Substitutions in a minibinder against a MarR family regulator

The target was a MarR family transcriptional regulator from Betaproteobacteria.

Target sequence: MRKVVVNSFRISNMTKSAKLTAVALSVFRLNGLLIEWGNTFAGPHGLTSARWQVLGAISLAPDAPNIPQIADAMGITRQAVLKQVNVLTDEGLVQSLPNPAHKRSPLYALTPRGEAAYQAVVEQWQQHVRDIAGDFSSTDLDAAIRVLSAMSRAHGADAPA

Starting minibinder sequence: EVNFGLPLDDARYFLAELREILADSQAIAARSGNDELAQRHYAGVKKWISLFEENIRQLEAEQ

Modelled complex:
């Protein structure tokens, strides 16, 4: 098995600065693993992790989103989103809708095929989470969420220089 | 200036870890057809390596 975590013994004896650094590196390792995991389960449905996440950003939005709203949800550029949305539209997974408030900024929704493809991957994720959930305590999960949320705020666009 | 609050040995340890993550991120990008998430992941790892390399150069100069 490839090394997927930093040395926990060395980390437990480090300062808080070193532990925060280890958390950041763990986020990098996990992000790569989740991209690979998503590709493995999305591939049979003709999707990559990126495309599945675009479908998710559209599906989970409270109202049909436009390109800037999808880009904000995903943390990538509008140009990258537009490229992905155009491919998904050409493949019949996404459809554009008129935007009465801003005629040059179409809204997007999943087609029935797009919703089915998205839900198939969601179901695989839900089964995976159920399979591993017993490995984690609620206390540890709450602590991880608190730390990762705080780090995200500290490094976001509004963070102090 | 980048300051991680690390002694030199810890900074070197984490740089080595980041280089392993970089190799993995290159492979992920290749297997995913260089999609936008994989490219963003790779670029992020590269940026952190550059920051650690600069921090280590500063620390070495202080010895």
């Amino acid at each position: 098995m490839r090394k997927v975590v930093v040395n926990s013994f060395r980390i437990s004896n480090m300062t808080k600065s070193a532990k925060l650094t280890a958390v950041a590196l763990s986020v990098f390792r996990l992000n790569g693993l989740l991209i690979e995991w998503g590709n493995t389960f999305a591939g049979p449905h003709g999707l990559t992790s990126a495309r599945w996440q675009v479908l998710g950003a559209i599906s989970l939005a409270p109202d049909a989103p436009n390109i800037p709203q999808i880009a904000d949800a995903m943390g990538i550029t509008r140009q990258a989103v537009l490229k992905q949305v155009n491919v998904l539209t050409d493949e019949g997974l996404v459809q554009s809708l008129p935007n009465p408030a801003h005629k040059r900024s179409p809204l997007y929704a999943l087609t029935p095929r797009g919703e089915a493809a998205y839900q198939a991957v969601v179901e695989q994720w839900q089964q995976h989470v159920r399979d591993i959930a017993g490995d984690f305590s609620s206390t540890d999960l709450d602590a991880a969420i608190r730390v990762l949320s705080a780090m995200s705020r500290a490094h976001g666009a509004d963070a102090p220089a | 200036e980048v300051n991680f609050g690390l002694p030199l040995d810890d900074a070197r340890y984490f740089l080595a870890e980041l280089r392993e993550i970089l190799a993995d991120s290159q492979a992920i990008a290749a297997r995913s057809g260089n999609d936008e998430l994989a490219q963003r992941h790779y670029a992020g790892v590269k940026k952190w390596i550059s920051l650690f390399e600069e921090n280590i150069r500063q620390l070495e100069a202080e010895q």

All structures and effects reported here were computed, and they remain plausible predictions untested by experiment.

Predicted affinity following I21A turned out far lower than that of the starting design, which remained the baseline. In the binder's first helix, Ile21 had rested against target Leu25, Phe28 and Arg29. The candidate could not be placed reliably on the target, possibly because alanine was too small to cover this patch.

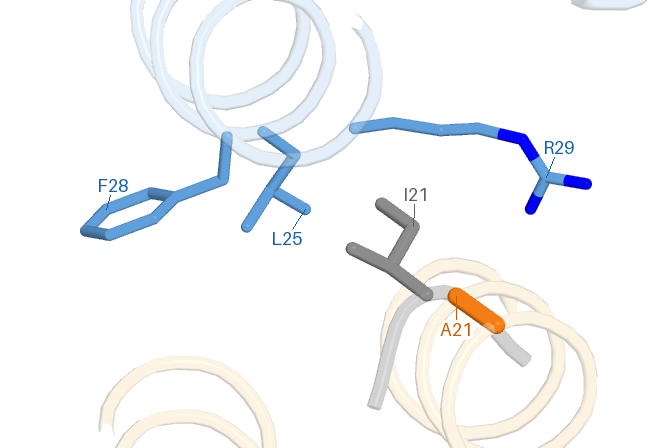
The I21A site, with the old side chain in gray, the new one in orange, and target Leu25, Phe28 and Arg29 in blue. Only one of the repeated predictions is pictured each time, with dashes for its possible hydrogen bonds; the text goes by what most predictions agree on, which may be fewer bonds.

The binder was next changed by R31V and A38R, and a large predicted impairment followed. Val31 gave up the salt bridge to target Glu36, Arg38 formed one from the second helix, and binder Ile28 lost contact with target Gly32. Relocating the charge apparently did not compensate, although neither substitution was tested alone.

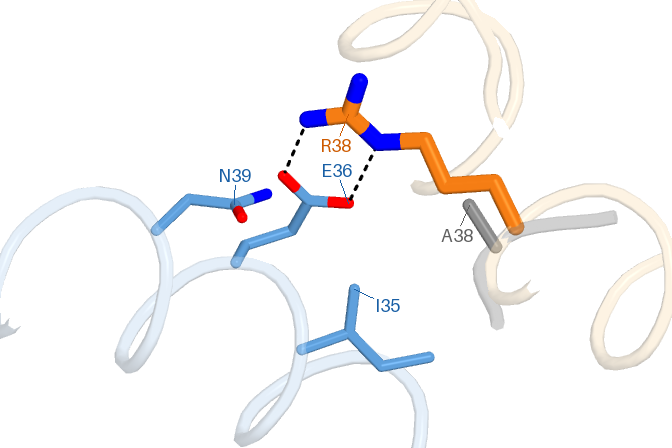
A38R beside target Ile35, Glu36 and Asn39.

R40Y raised predicted binding and entered the baseline. In the second helix, Arg40 had hydrogen-bonded to the backbone of target Gly75, whereas Tyr40 lay against target Ile76 and Thr77, whose nonpolar groups may have suited its ring. Binder Ser32 also gained a hydrogen bond to target Asn39.

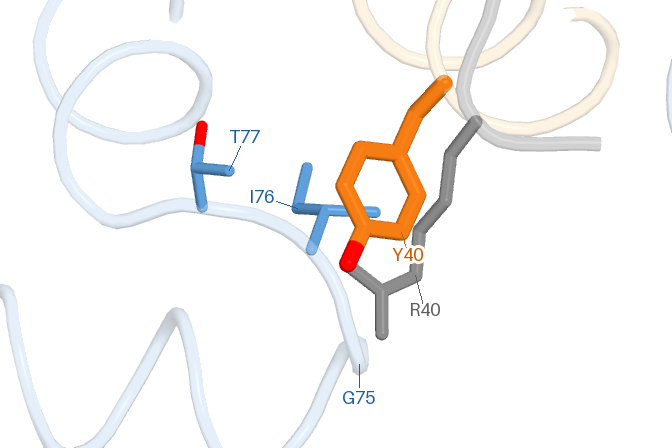
R40Y beside target Gly75, Ile76 and Thr77.

The G44L candidate's affinity was estimated to be lower than that of the baseline. Gly44, in the second helix, had only grazed target Phe28. Leu44 packed against it, and binder Leu18 and His41 gained contacts there too, so the contacts did not explain the decline.

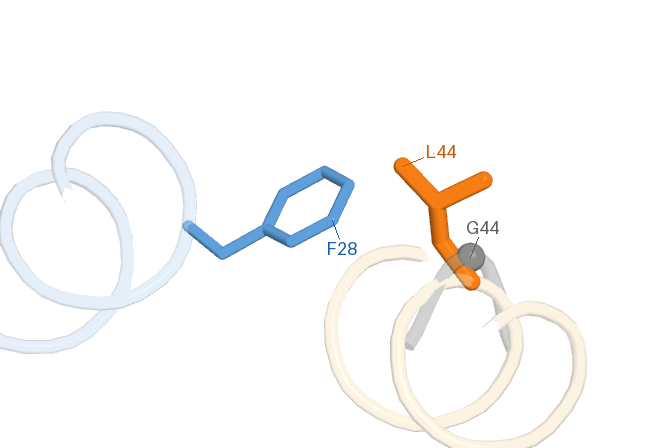
G44L beside target Phe28.

I21Y with S32Y left the design a much weaker predicted binder, without a dependable bound structure. Bulky rings may have fitted poorly where Ile21 had met target Leu25, Phe28 and Arg29, or where Ser32 had bonded to target Asn39, but the effects could not be separated.

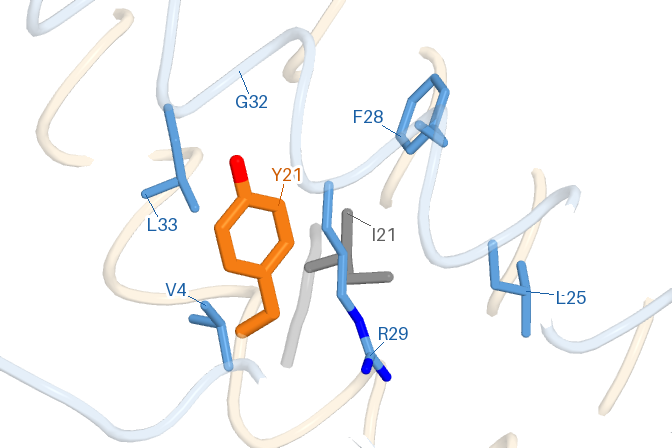
I21Y among target residues including Leu25, Phe28 and Arg29.

Modelled affinity following L6Q and E17T turned out lower. Leu6, in the binder's opening loop, had packed against target Ser17 and Ala18, while the polar Gln6 only brushed target Ala18 and Thr21. In the first helix, Thr17 touched target Leu25 but lacked the salt bridges of Glu17 to target Lys3 and Arg29. Either loss could have contributed.

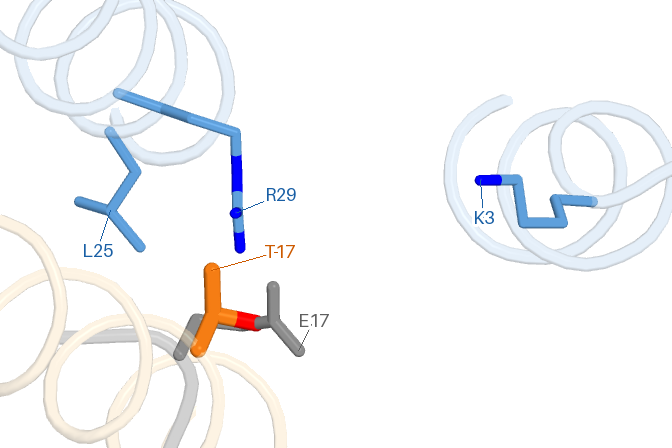
E17T beside target Lys3, Leu25 and Arg29.

The binder was changed by E36D, with essentially no net effect on predicted binding. Near the start of the second helix, Glu36 had touched target Ala80 and Lys83. The shorter aspartate kept the former contact and formed a salt bridge with the lysine, without evident benefit, and was not retained.

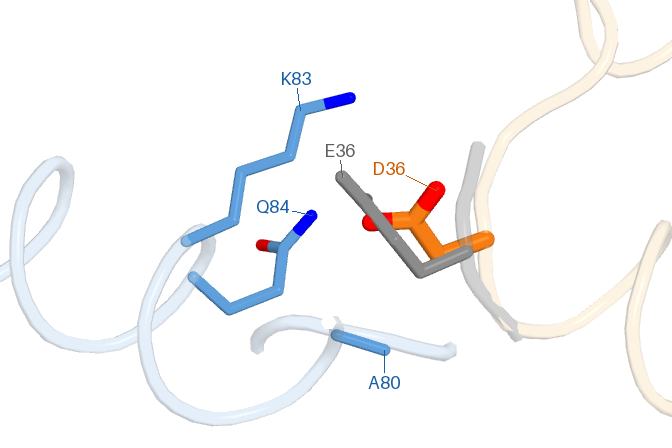
E36D beside target Ala80, Lys83 and Gln84.

Together, G5S and I28P sharply lowered predicted binding, and no trustworthy complex emerged. Loop residue Gly5 had scarcely reached target Ser17, whereas Ile28 had lain against target Gly32, Ile35 and Glu36. Proline lacks a backbone amide hydrogen and may have disrupted the first helix, though a role for Ser5 was not excluded.

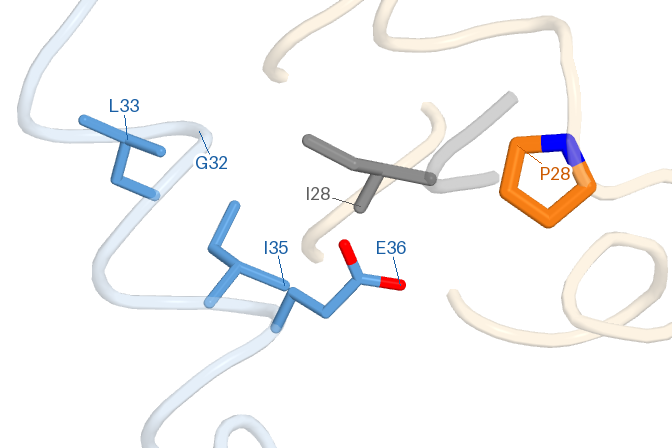
I28P, overlaid on the earlier design's pose, beside target Gly32, Leu33, Ile35 and Glu36.

The affinity of the L37M candidate was estimated to fall below the baseline. From the second helix, Leu37 had nestled among target Ile35, Ser49, Ala50 and Gln53. Methionine kept only the Ala50 and Gln53 contacts, suggesting that branched leucine filled this site better than a flexible, unbranched chain.

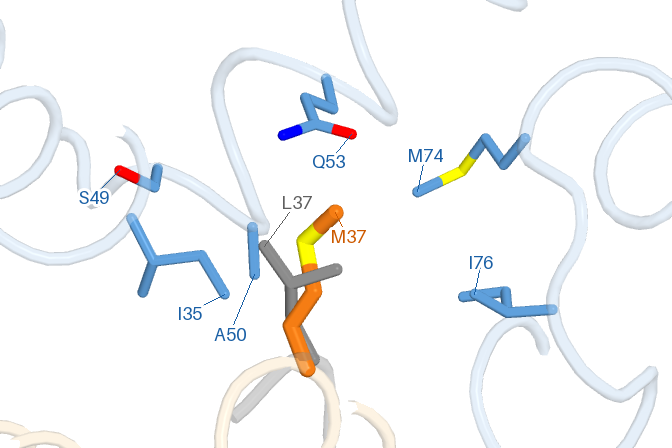
L37M among target residues including Ile35, Ser49, Ala50 and Gln53.

V45I left the design about as good a binder in the predictions and was not kept. Both side chains reached target Phe28 from the second helix, and the extra carbon found no new partner.

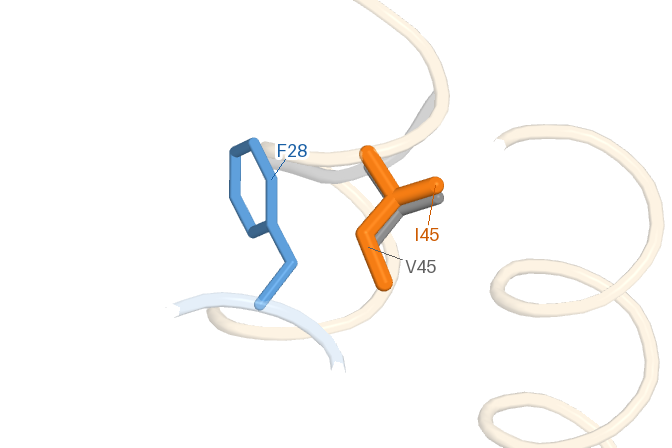
V45I beside target Phe28.

Computed affinity following E17P turned out lower. Proline exchanged the salt bridges to target Lys3 and Arg29 for nonpolar contacts with target Val4 and Val6. These apparently did not make up for the missing charge, and proline may also have strained the helix.

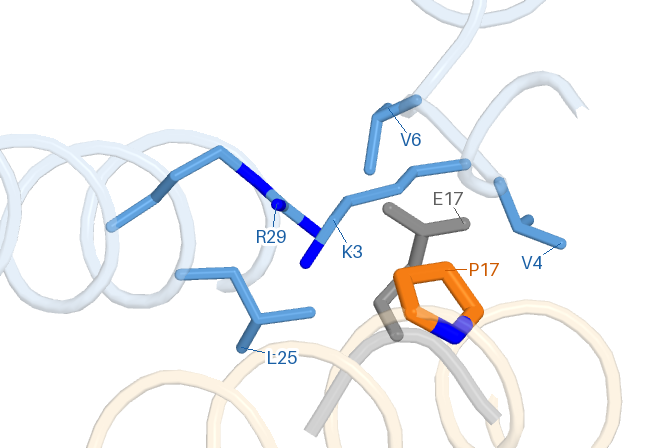
E17P beside target Lys3, Val4, Val6, Leu25 and Arg29.

When the binder was changed by E17Y, a large predicted impairment followed. Tyrosine lay against target Val6, Leu25 and Arg29 without salt bridges, and binder Ile21 and Val45 lost contact with target Phe28. Like the threonine and proline candidates, this pointed to a preference for negative charge, with the ring's bulk perhaps an added cost.

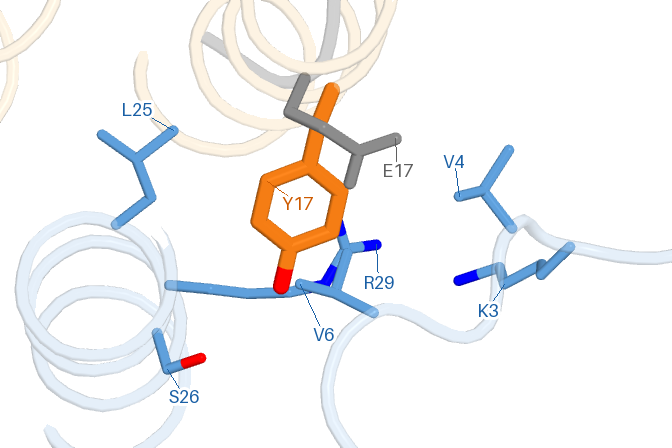
E17Y among target residues including Lys3, Val6, Leu25 and Arg29.

Y13F combined with I28R greatly lowered predicted binding. In the first helix, Phe13 preserved contacts with target Arg10 and Met14 and added target Asn7. Arg28 paired with target Glu36 and bonded to the backbone of target Gly32, but gave up target Ile35. Binder Arg31 and Ser32 also parted from target Glu36 and Asn39, respectively. Arg28 may have displaced its neighbours, although its effect was not isolated.

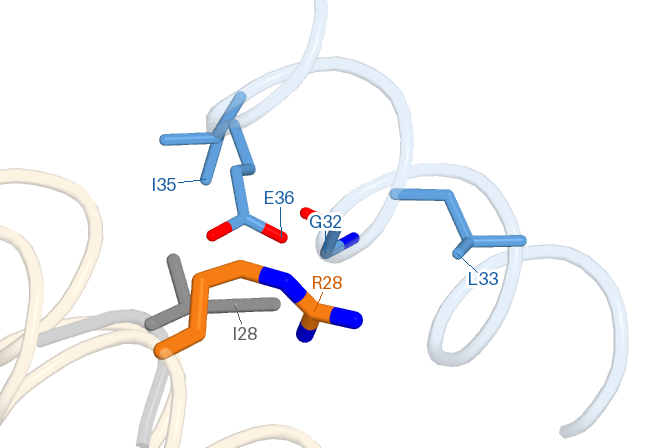
I28R beside target Gly32, Leu33, Ile35 and Glu36.

With F4Y and Y40Q, affinity was estimated to be higher than that of the baseline, and both were carried forward. Loop residue Phe4 had only skimmed target Ser17. Tyr4 settled against target Ser17, Leu20, Thr21 and His155, hydrogen-bonding to the histidine and, through its own backbone, to the serine. Gln40 stayed against target Ile76 and Thr77, reached target Ala80 and bonded to the Thr77 backbone. Both sites thus combined packing with hydrogen bonding, and either could have supplied the gain.

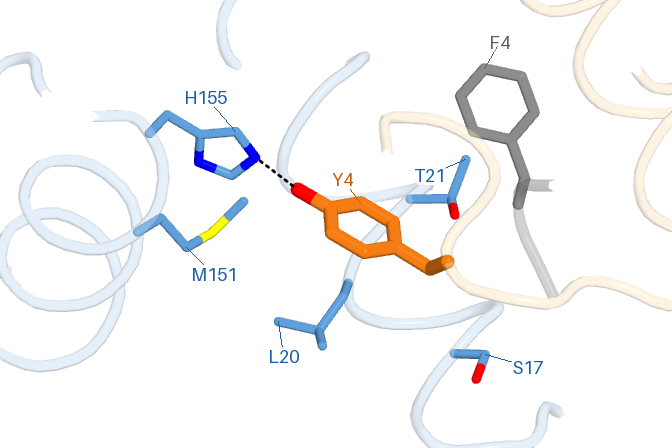
F4Y beside target Ser17, Leu20, Thr21, Met151 and His155.

H41M left the design a weaker predicted binder. In the second helix, His41 had contacted target Phe28, Asn31, Gly32 and Ile35, with a hydrogen bond to the asparagine. Methionine touched only Asn31 and Gly32 and lost that bond, suggesting that the polar ring mattered. Binder Tyr4 also withdrew from target Ser17 and Leu20.

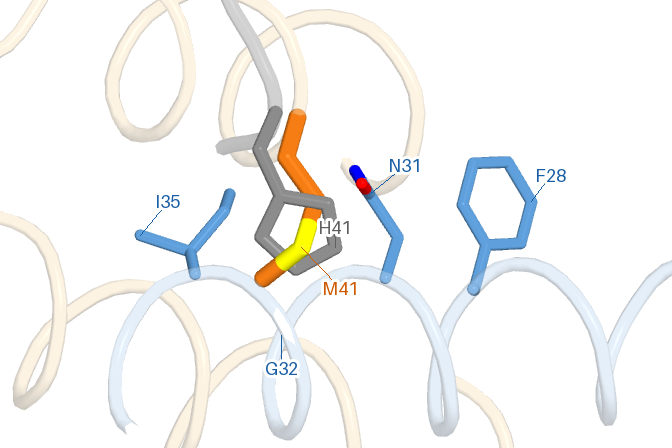
H41M beside target Phe28, Asn31, Gly32 and Ile35.

Predicted affinity following E36I turned out higher, and the substitution joined the baseline. Binder Glu36 had by then formed a salt bridge with target Lys83, whereas Ile36 packed against target Ala50, Ala80 and Gln84. Elsewhere, binder Glu20 gained a salt bridge to target Arg29, while binder Asp24 and Ser32 lost polar links to target Arg2 and Asn39. Given the neutral aspartate result, covering the target's alanines seemed more useful than pairing with its lysine.

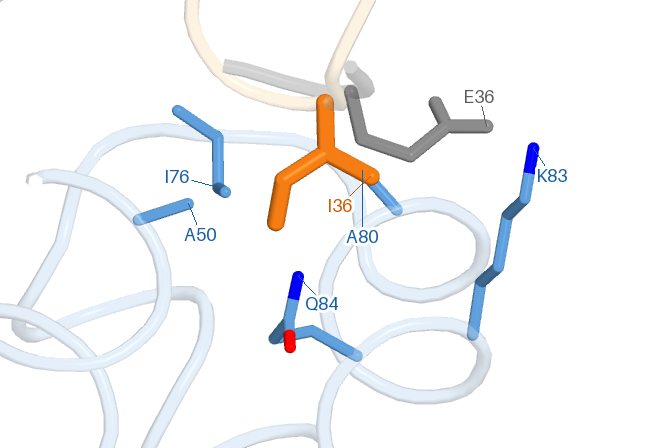
E36I beside target Ala50, Ile76, Ala80, Lys83 and Gln84.

The binder was then changed by L37Y, and predicted binding was severely impaired. Tyrosine hydrogen-bonded to target Gln53 and reached target Ile76 but lost target Ser49. Binder Ile36 separated from target Ala50, and binder Gln40 lost its bond to target Thr77 and its contact with Ala80. The larger ring probably crowded a site that fitted leucine.

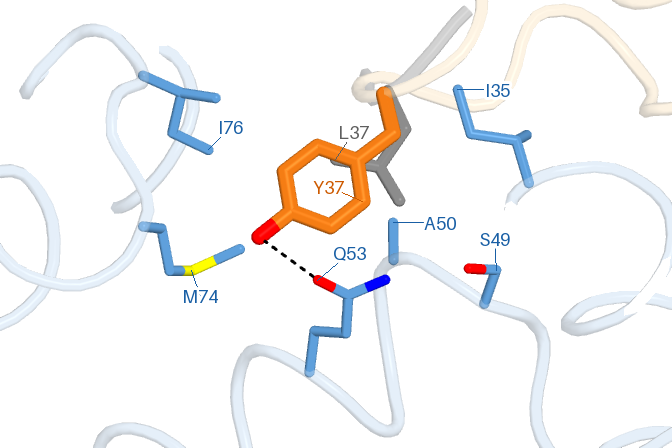
L37Y among target residues including Ser49, Ala50, Gln53 and Ile76.

The best design carried F4Y, E36I and R40Q relative to the start. It was predicted to bind far better than the starting design, and its interface was modelled with confidence.

Final sequence: EVNYGLPLDDARYFLAELREILADSQAIAARSGNDILAQQHYAGVKKWISLFEENIRQLEAEQ

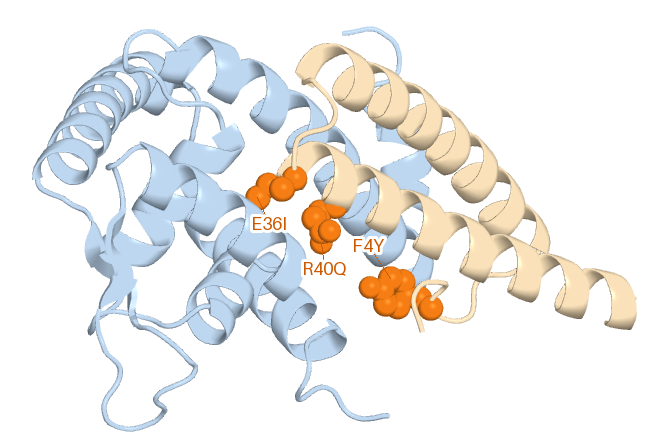
The whole final complex, with the target in pale blue, the binder in pale orange and the side chains that differ from the start as orange spheres.

Overall, the predictions favored closely fitted aliphatic side chains on the binder's helices: Ile21 against target Leu25 and Phe28, Leu37 among target Ile35, Ser49, Ala50 and Gln53, and Ile36 over target Ala50 and Ala80. Ile28 against target Gly32 probably belonged with them, although it was replaced only in paired substitutions. Binder Phe14, Leu18, Trp48 and Phe52 extended this nonpolar face but were never varied.

Among polar positions, the predictions favored an acidic residue at binder position 17, facing target Arg29, and histidine at 41, bonded to target Asn31. Tyr4 near target His155 and Gln40 near target Thr77 were supported as a pair. The predictions argued against shrinking position 21, removing the charge at 17, putting methionine at 37 or 41, placing tyrosine at 37 or leucine at 44, and probably against proline within the first helix. New contacts did not reliably improve predicted binding, particularly when neighbouring residues lost theirs.